User: How can a binder grip a surface where small hydrophobic patches lie among many charges of both signs? That is the problem at this site on a type II toxin-antitoxin system RelE/ParE family toxin from Bacteroidota.

Target sequence: MDDLIEVKWTERSLSNAQDIKEYIRVKFTKKEVRKFENLLKQFETTVSNFPTLYPESENQKPLRRAVIHKHTTVYYIFKENAVTVIAMKDNRKLKPKG

Starting nanobody: QVQLQESGGGLVQPGGSLRLSCAASGFTSRIRTMYWVRQAPGEGREWVSVIQWRSGTTYYADSVKGRFTIARDNVKNTLYLLMDSLKSDDTAVYYCAAARHLALETDNFEHWGQGTQVTVSS

This is the structural model for those sequences.
């Protein structure tokens, strides 16, 4: 009945997602925050149905790399019938503060 | 339909402790993430803590880190918040909330309890 693949987040990846959301909230608008939230929901839905859709990194197997938006990349593994999100990165957030 | 029921709120002195409970019922099998959220008078909703239901991975807002503990009982489908070292600015209505996906904004939480009042006052 509920055969969707479980999507787990590590403490690191939860922290990454929260930090990206706060960066967007401070630098942009609430509308852009809602878009980010929708991308996360879409990512979870996609990998819960198709956990191997995104390719493994050649040098970091079994790590998979999902570019969910032009600036936002999610790193996860699929093992033991579960997706575990390891880290998340947003290239805009990497700029020096100032 | 998912139903959430909080309990355990009350009046406590600064430095005191409380344990909140949230009983979950209904079609809970798709719930992946549960939250404690608080709303102080005249303020917006602020999430306090999150737990991933099946894995047990937890995360806390900086304002409560080290003082509050989120926990779950999978057999009773009950979420807990143990609050220690309470301060006057912890005074708020505390809500239990749930979602089928990780959500980071309270506007995206899918199921809500009715709330329980916590008042920290000398």
């Amino acid at each position: 009945m509920d055969d969707l693949i479980e999507v787990k987040w590590t403490e690191r990846s939860l922290s990454n997602a929260q930090d990206i959301k706060e960066y967007i909230r401070v630098k942009f608008t609430k509308k852009e925050v809602r878009k980010f939230e929708n991308l996360l929901k879409q990512f979870e839905t996609t990998v819960s149905n198709f956990p191997t859709l995104y390719p493994e990194s050649e040098n970091q197997k079994p790590l998979r790399r999902a570019v969910i938006h032009k600036h936002t990349t999610v790193y996860y593994i699929f093992k033991e019938n579960a997706v575990t999100v390891i880290a998340m990165k947003d290239n805009r957030k990497l700029k020096p503060k100032g | 339909q998912v139903q959430l029921q909080e309990s355990g709120g009350g009046l406590v002195q600064p430095g005191g402790s409380l344990r909140l409970s949230c009983a979950a019922s209904g079609f809970t099998s798709r719930i992946r993430t549960m939250y404690w959220v608080r709303q102080a008078p005249g303020e917006g909703r602020e999430w306090v803590s999150v737990i991933q239901w099946r894995s047990g991975t937890t995360y806390y807002a900086d304002s409560v880190k080290g003082r509050f503990t989120i926990a779950r009982d999978n057999v009773k489908n009950t979420l807990y918040l143990l609050m220690d070292s309470l301060k006057s600015d912890d005074t708020a209505v505390y809500y239990c909330a749930a979602a089928r996906h990780l959500a980071l904004e309270t506007d995206n939480f899918e199921h809500w309890g009715q709330g329980t009042q916590v008042t920290v006052s000398s």

Expert: It has to cover those patches while offering partners to the polar groups it takes away from water. All structures and outcomes here are computed predictions, untested by experiment. Numbering runs sequentially along each chain, without an antibody scheme. Each trial makes its swaps in the nanobody, starting from the best design so far, and is judged against that design.

User: The first trial swaps Y to F at position 59 in CDR2 and L to H at position 104 in CDR3. Y59 rests on target S15, and L104 on target A17, K21 and L40. Gain or loss for binding?

Expert: A large predicted loss. No reliable bound arrangement emerges, so the missing hydroxyl and the new polar ring are both suspects.

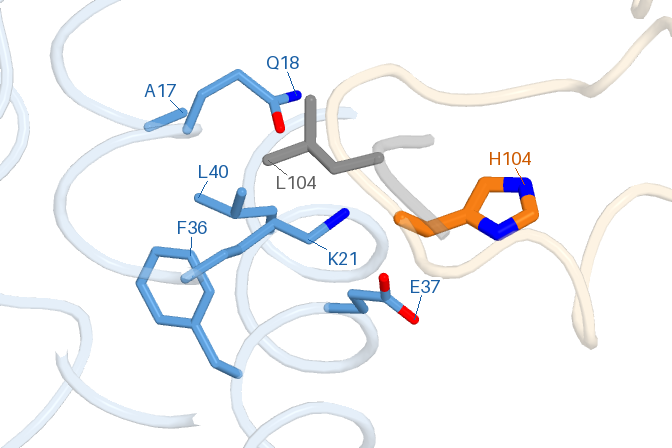
L to H at position 104 near target A17, K21 and L40, with the old side chain gray, the new one orange and target residues blue. In every panel, a dashed line is a polar contact in that particular model; the description keeps to bonds found in a majority of the models.

User: Take R to K at position 32 in CDR1 and Q to Y at position 52 in CDR2. The originals hydrogen-bond to the target backbone at I5 and W9, respectively. Is the target held more firmly?

Expert: No, far less firmly in the prediction, with the binder's placement uncertain. Either backbone bond may be disrupted.

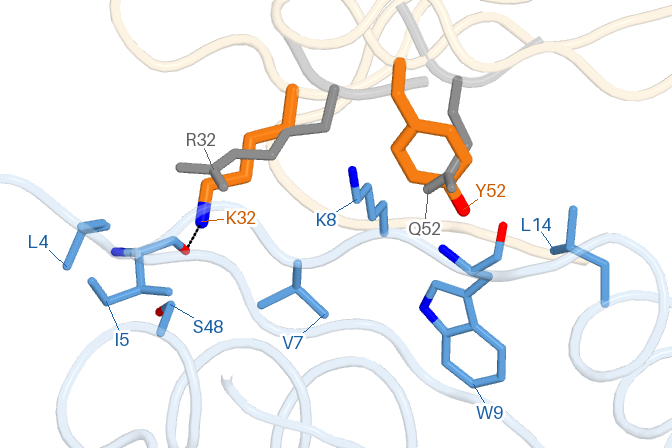
Q to Y at position 52 and R to K at position 32, near target I5, K8 and W9.

User: With T to R at position 58, where threonine grazes target E11, does the nanobody bind more or less avidly?

Expert: About equally avidly, as modelled. Arginine also only grazes target E11, while binder R54 loses its salt bridge to target E6. The swap is not kept.

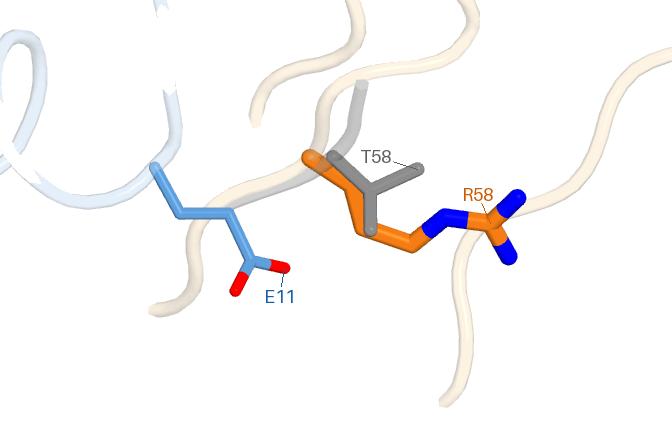
T to R at position 58, beside target E11.

User: Is Q to A at position 52 a gain or a loss? Besides its backbone bond, Q52 lies against target K8 and W9.

Expert: A large computed loss, leaving no dependable pose. This isolates Q52, whose amide probably anchors CDR2 to the target strand as a methyl group cannot.

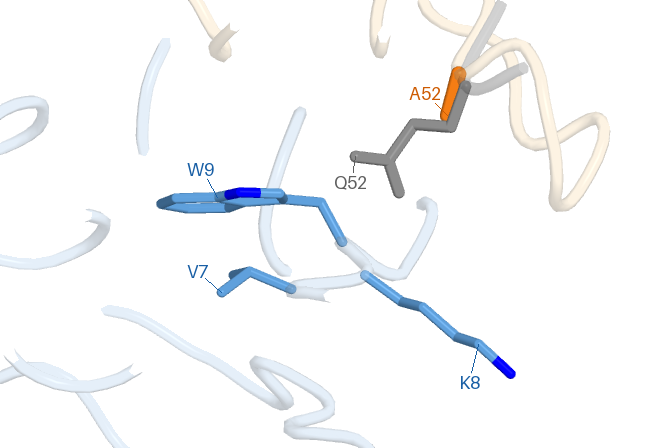
Q to A at position 52, by target V7, K8 and W9.

User: Does L to I at position 104, against target A17, K21 and L40, give a firmer hold?

Expert: No, a weaker hold is predicted, and the new contacts are uncertain. These side chains match in size, so the branch point probably matters.

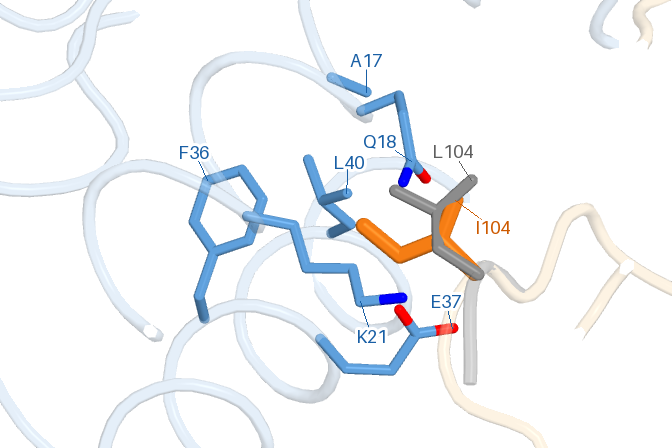
L to I at position 104, among target A17, K21 and L40.

User: What about R to K at position 30 in CDR1, which touches target D2? More avid or less?

Expert: About equally avid, by prediction, so R30 stays. Lysine finds no lasting partner, suggesting that this contact contributes little.

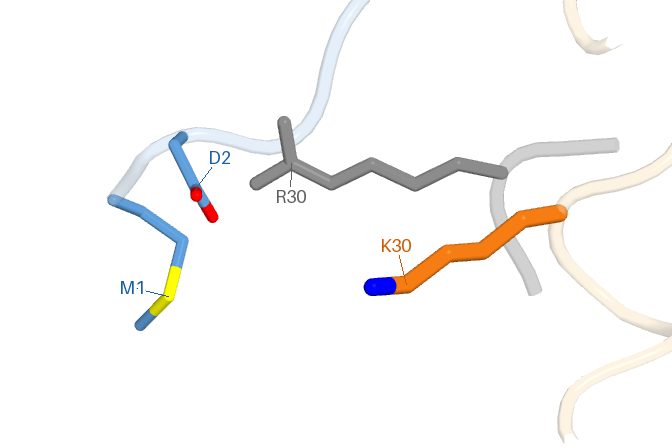
R to K at position 30, near target M1 and D2.

User: Next come Y to S at position 59 and A to N at position 103. Y59 meets target S15, while A103 brushes target E37. Gain or loss?

Expert: A predicted loss, without a trustworthy pose. Removing the ring or crowding CDR3 could each be responsible.

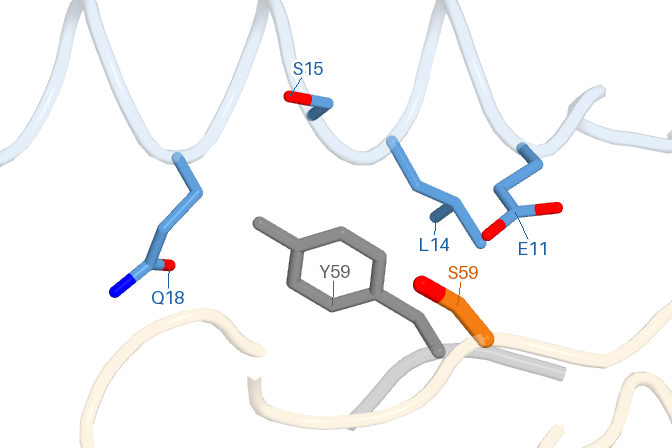
Y to S at position 59, near target L14, S15 and Q18.

User: Do R to H at position 30 and E to R at position 105 tighten the hold? R30 touches target D2; E105 forms a salt bridge with target K21 but lies near target E22 and E37.

Expert: No, the computed hold is far weaker, and the pose unresolved. Reversing the charge beside target K21 is a plausible cause, though the swaps are not separated.

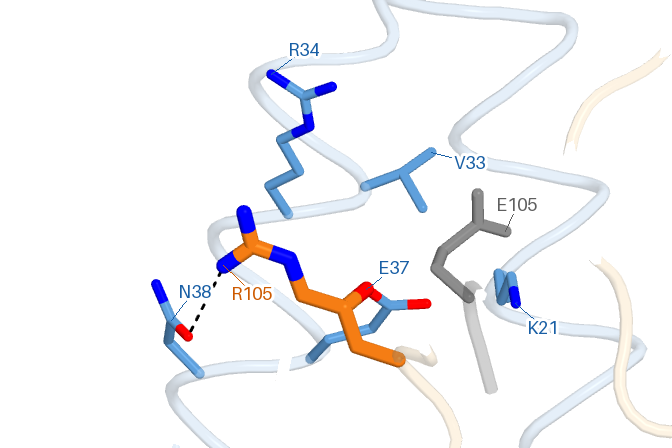
E to R at position 105, near target K21, V33 and E37.

User: Consider D to E at position 107 and E to D at position 110, both in CDR3. D107 skims target K30, and E110 has no stable contact. More avid or less?

Expert: More avid in the prediction, and both swaps carry forward. E107 only skims target R34, D110 has no stable contact, and binder H101 loses a hydrogen bond to target E44. These contacts do not explain the improvement.

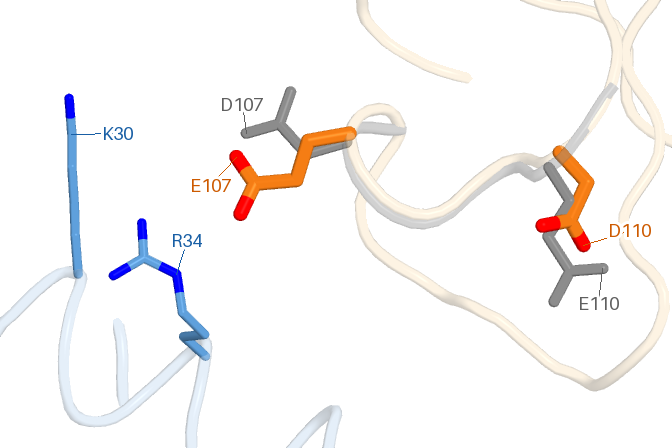
D to E at position 107 and E to D at position 110, with target K30 and R34.

User: Are S to Y at position 29 and T to Y at position 57 a gain or a loss? S29 hydrogen-bonds to target D2, and T57 sits against target T10.

Expert: A predicted wash, so neither stays. Y29 gives up its contact, Y57 spreads over target K8, W9 and T10, and binder L104 regains contact with target L40. The effects may cancel.

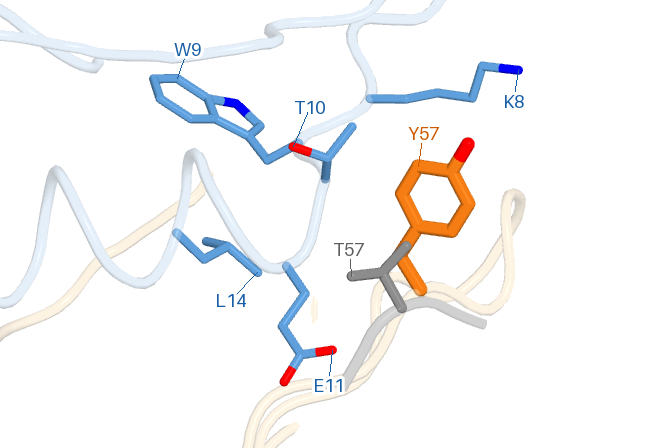
T to Y at position 57, by target K8, W9 and T10.

User: Now pair L to I at position 104 with N to H at position 108. L104 touches target A17 and K21, and N108 hydrogen-bonds to target E37. Is binding firmer?

Expert: No, it is expected to be far weaker, with no clear docking arrangement. Isoleucine is already unfavorable alone, and histidine may add to the cost.

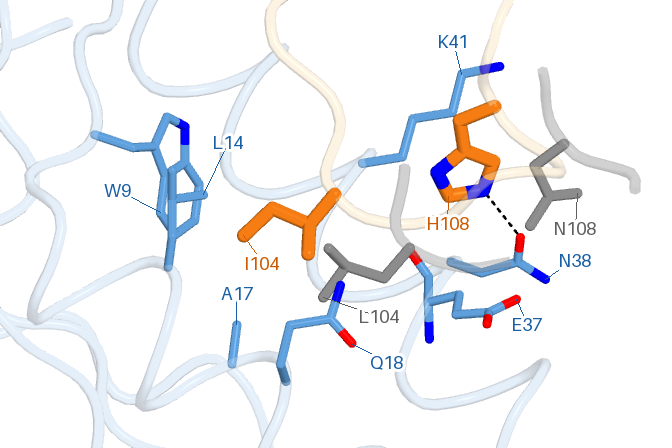
L to I at position 104 and N to H at position 108, near target A17 and E37.

User: With just T to I at position 57, next to target T10, is binding more or less avid?

Expert: Far more avid, as computed, making this the best design so far. I57 leans on target K8, perhaps covering the hydrocarbon stretch of that lysine. Tyrosine reaches it too without a net gain in its paired trial, so compact shape may matter.

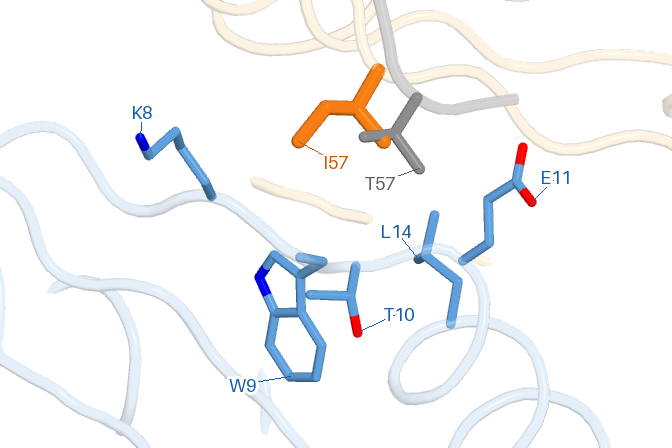
T to I at position 57, by target K8, W9 and T10.

User: In this design, binder E107 forms salt bridges with target K30 and R34, and N108 still bonds to target E37. Are E to D at position 107 and N to S at position 108 a gain or a loss?

Expert: A modelled loss. S108 keeps the hydrogen bond, but D107 pairs only with target K30. The shorter acid's reach is a likely cause, although serine may contribute.

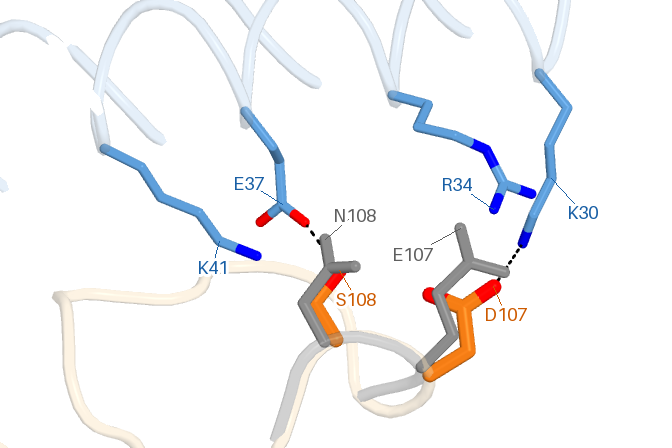
E to D at position 107 and N to S at position 108, with target K30, R34 and E37.

User: Try R to S at position 32 with N to Y at position 108. R32 now only brushes target L4 through V7, E44 and S48; N108 bonds to target E37. A firmer hold?

Expert: No, about as firm in the prediction, and neither is kept. S32 has no regular partner, Y108 lies against target R34 and E37, and binder E105 comes near the like charge of target E37. New packing may offset the lost hydrogen bond.

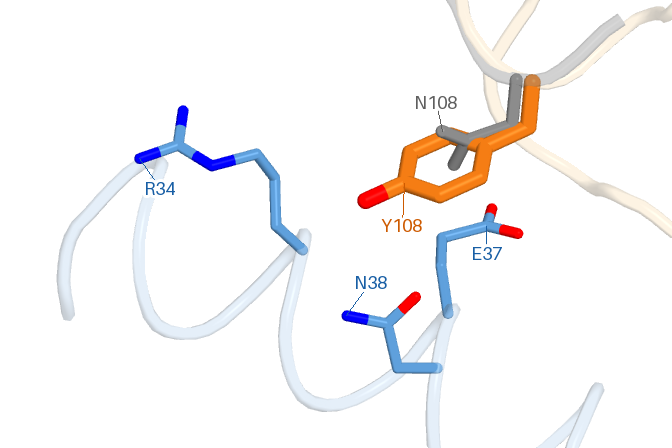
N to Y at position 108, beside target R34, E37 and N38.

User: Is binding more or less avid with L to T at position 104? Leucine now contacts target A17, Q18 and K21, and its backbone bonds to target K21 and E37.

Expert: Far less avid, by prediction. Threonine adds a hydrogen bond to target E37, which binder N108 now also presses against, but loses target Q18 and the backbone bond to K21. Binder E105 also loses a salt bridge to target R25. A small polar group seems a poor substitute for leucine's hydrophobic bulk.

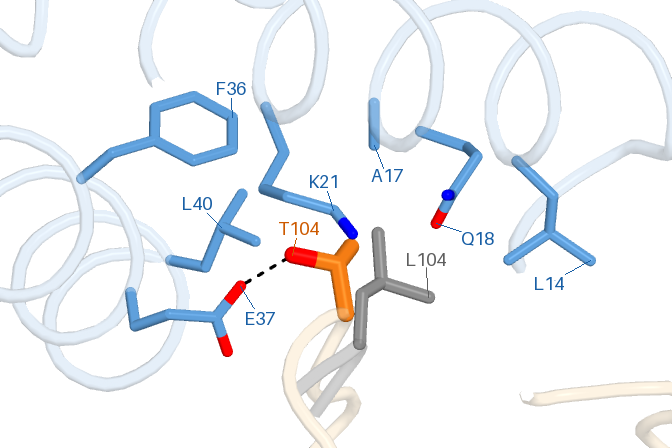
L to T at position 104, among target A17, Q18, K21 and E37.

User: What of S to F at position 29 with Q to Y at position 52? S29 now lacks a consistent contact, while Q52 bonds to the backbone of target W9. Gain or loss?

Expert: A large predicted loss, with no convincing pose. Phenylalanine's part is unknown, but the result fits the other trials that remove the Q52 amide.

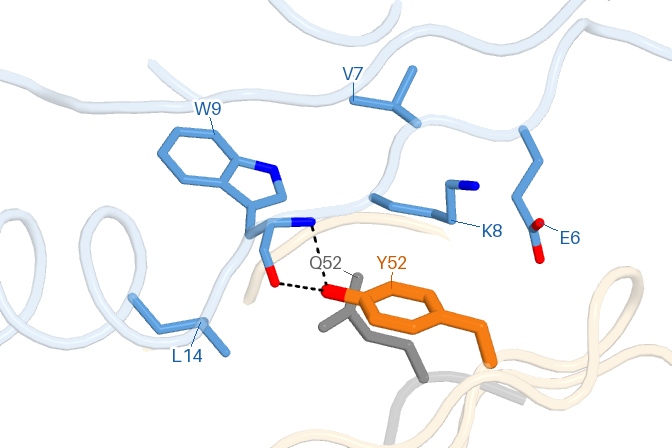
Q to Y at position 52, near target K8 and W9.

User: Do R to L at position 32 and H to T at position 101 hold the target more firmly? R32 has only its glancing contacts, and H101, in CDR3, rests on target K41.

Expert: No, far less firmly, as modelled. L32 makes no sustained contact, and T101 touches target E44 instead of K41. Losing histidine's fit on that helix may matter, but either swap could contribute.

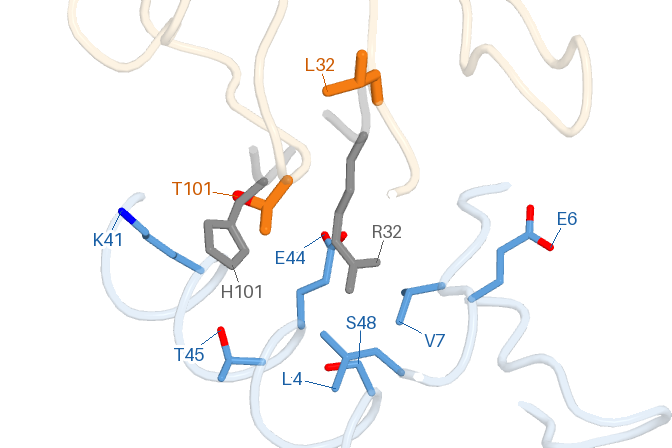
R to L at position 32 and H to T at position 101, near target V7, K41 and E44.

User: And H to R at position 101 alone, replacing that ring on target K41? More avid or less?

Expert: Less avid, the prediction says. Arginine meets target E44 and hydrogen-bonds to target T45, but leaves K41. A compact, largely neutral ring may suit the spot beside that lysine better than a long cation.

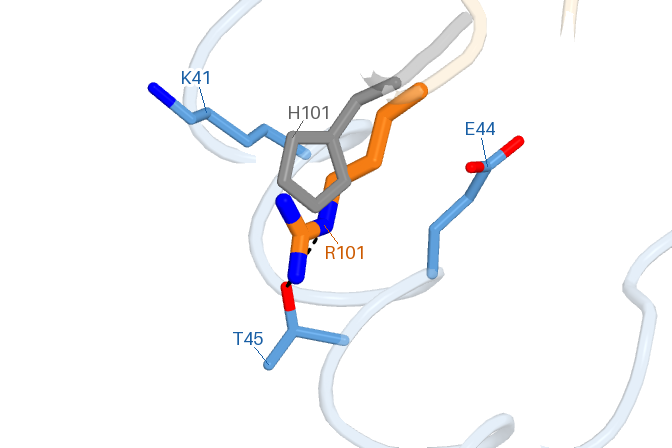
H to R at position 101, with target K41, E44 and T45.

User: Take L to N at position 102 and E to W at position 105. L102 nestles against target W9 and L14, and E105 pairs with target K21 and R25. Gain or loss?

Expert: A large computed loss, and the binder cannot be placed reliably. The swaps probably sacrifice both hydrophobic packing and salt bridges, in unknown proportions.

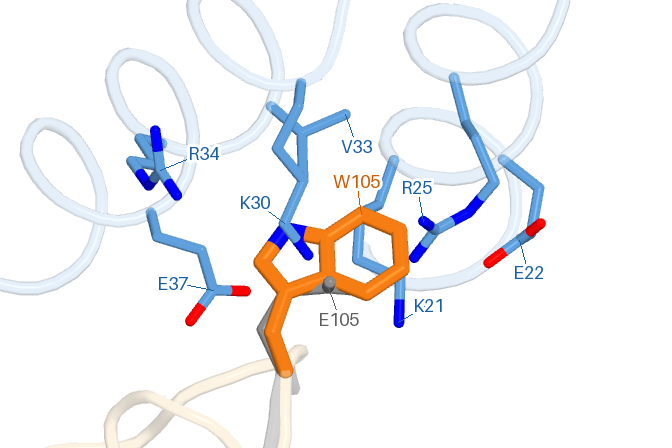
E to W at position 105, laid onto the earlier design's pose near target K21, R25 and E37.

User: Which design comes out best overall?

Expert: The one with T to I at position 57, D to E at position 107 and E to D at position 110. It is predicted to bind far better than the start, with a confidently modelled interface.

Final sequence: QVQLQESGGGLVQPGGSLRLSCAASGFTSRIRTMYWVRQAPGEGREWVSVIQWRSGITYYADSVKGRFTIARDNVKNTLYLLMDSLKSDDTAVYYCAAARHLALETENFDHWGQGTQVTVSS

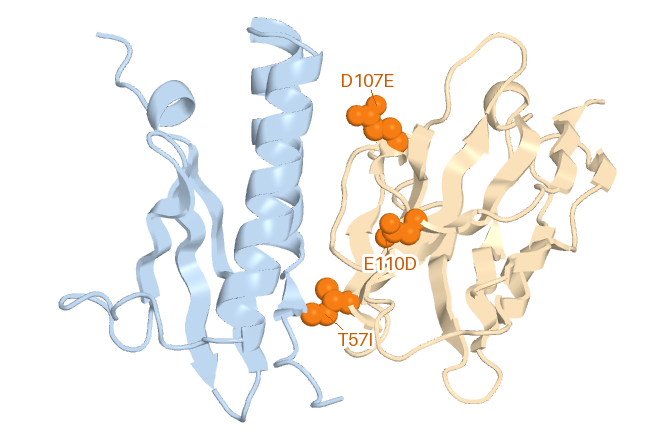
The whole final complex, target pale blue and binder pale orange, with side chains that differ from the start as orange spheres.

User: What does this target want from a binder?

Expert: In CDR2, the predictions favor the Q52 amide for bonding to the backbone of target W9, and a compact hydrophobic I57 against target K8. Binder Y59, on target L14 and S15, seems worth keeping, though it changes only in paired swaps.

In CDR3, they favor the H101 ring on target K41 and leucine at 104 against target A17, Q18 and K21. Paired swaps also suggest a hydrophobic L102 on target W9 and L14, and long acidic side chains: E105 for target K21 and R25, and E107 for target K30 and R34.

Binder positions 30 and 58 appear more tolerant. The predictions argue against replacing Q52 or H101, reshaping L104 or making it polar, and removing the charge at 105. They also suggest that an added hydrogen bond is no assurance of improvement when it displaces well-fitted packing.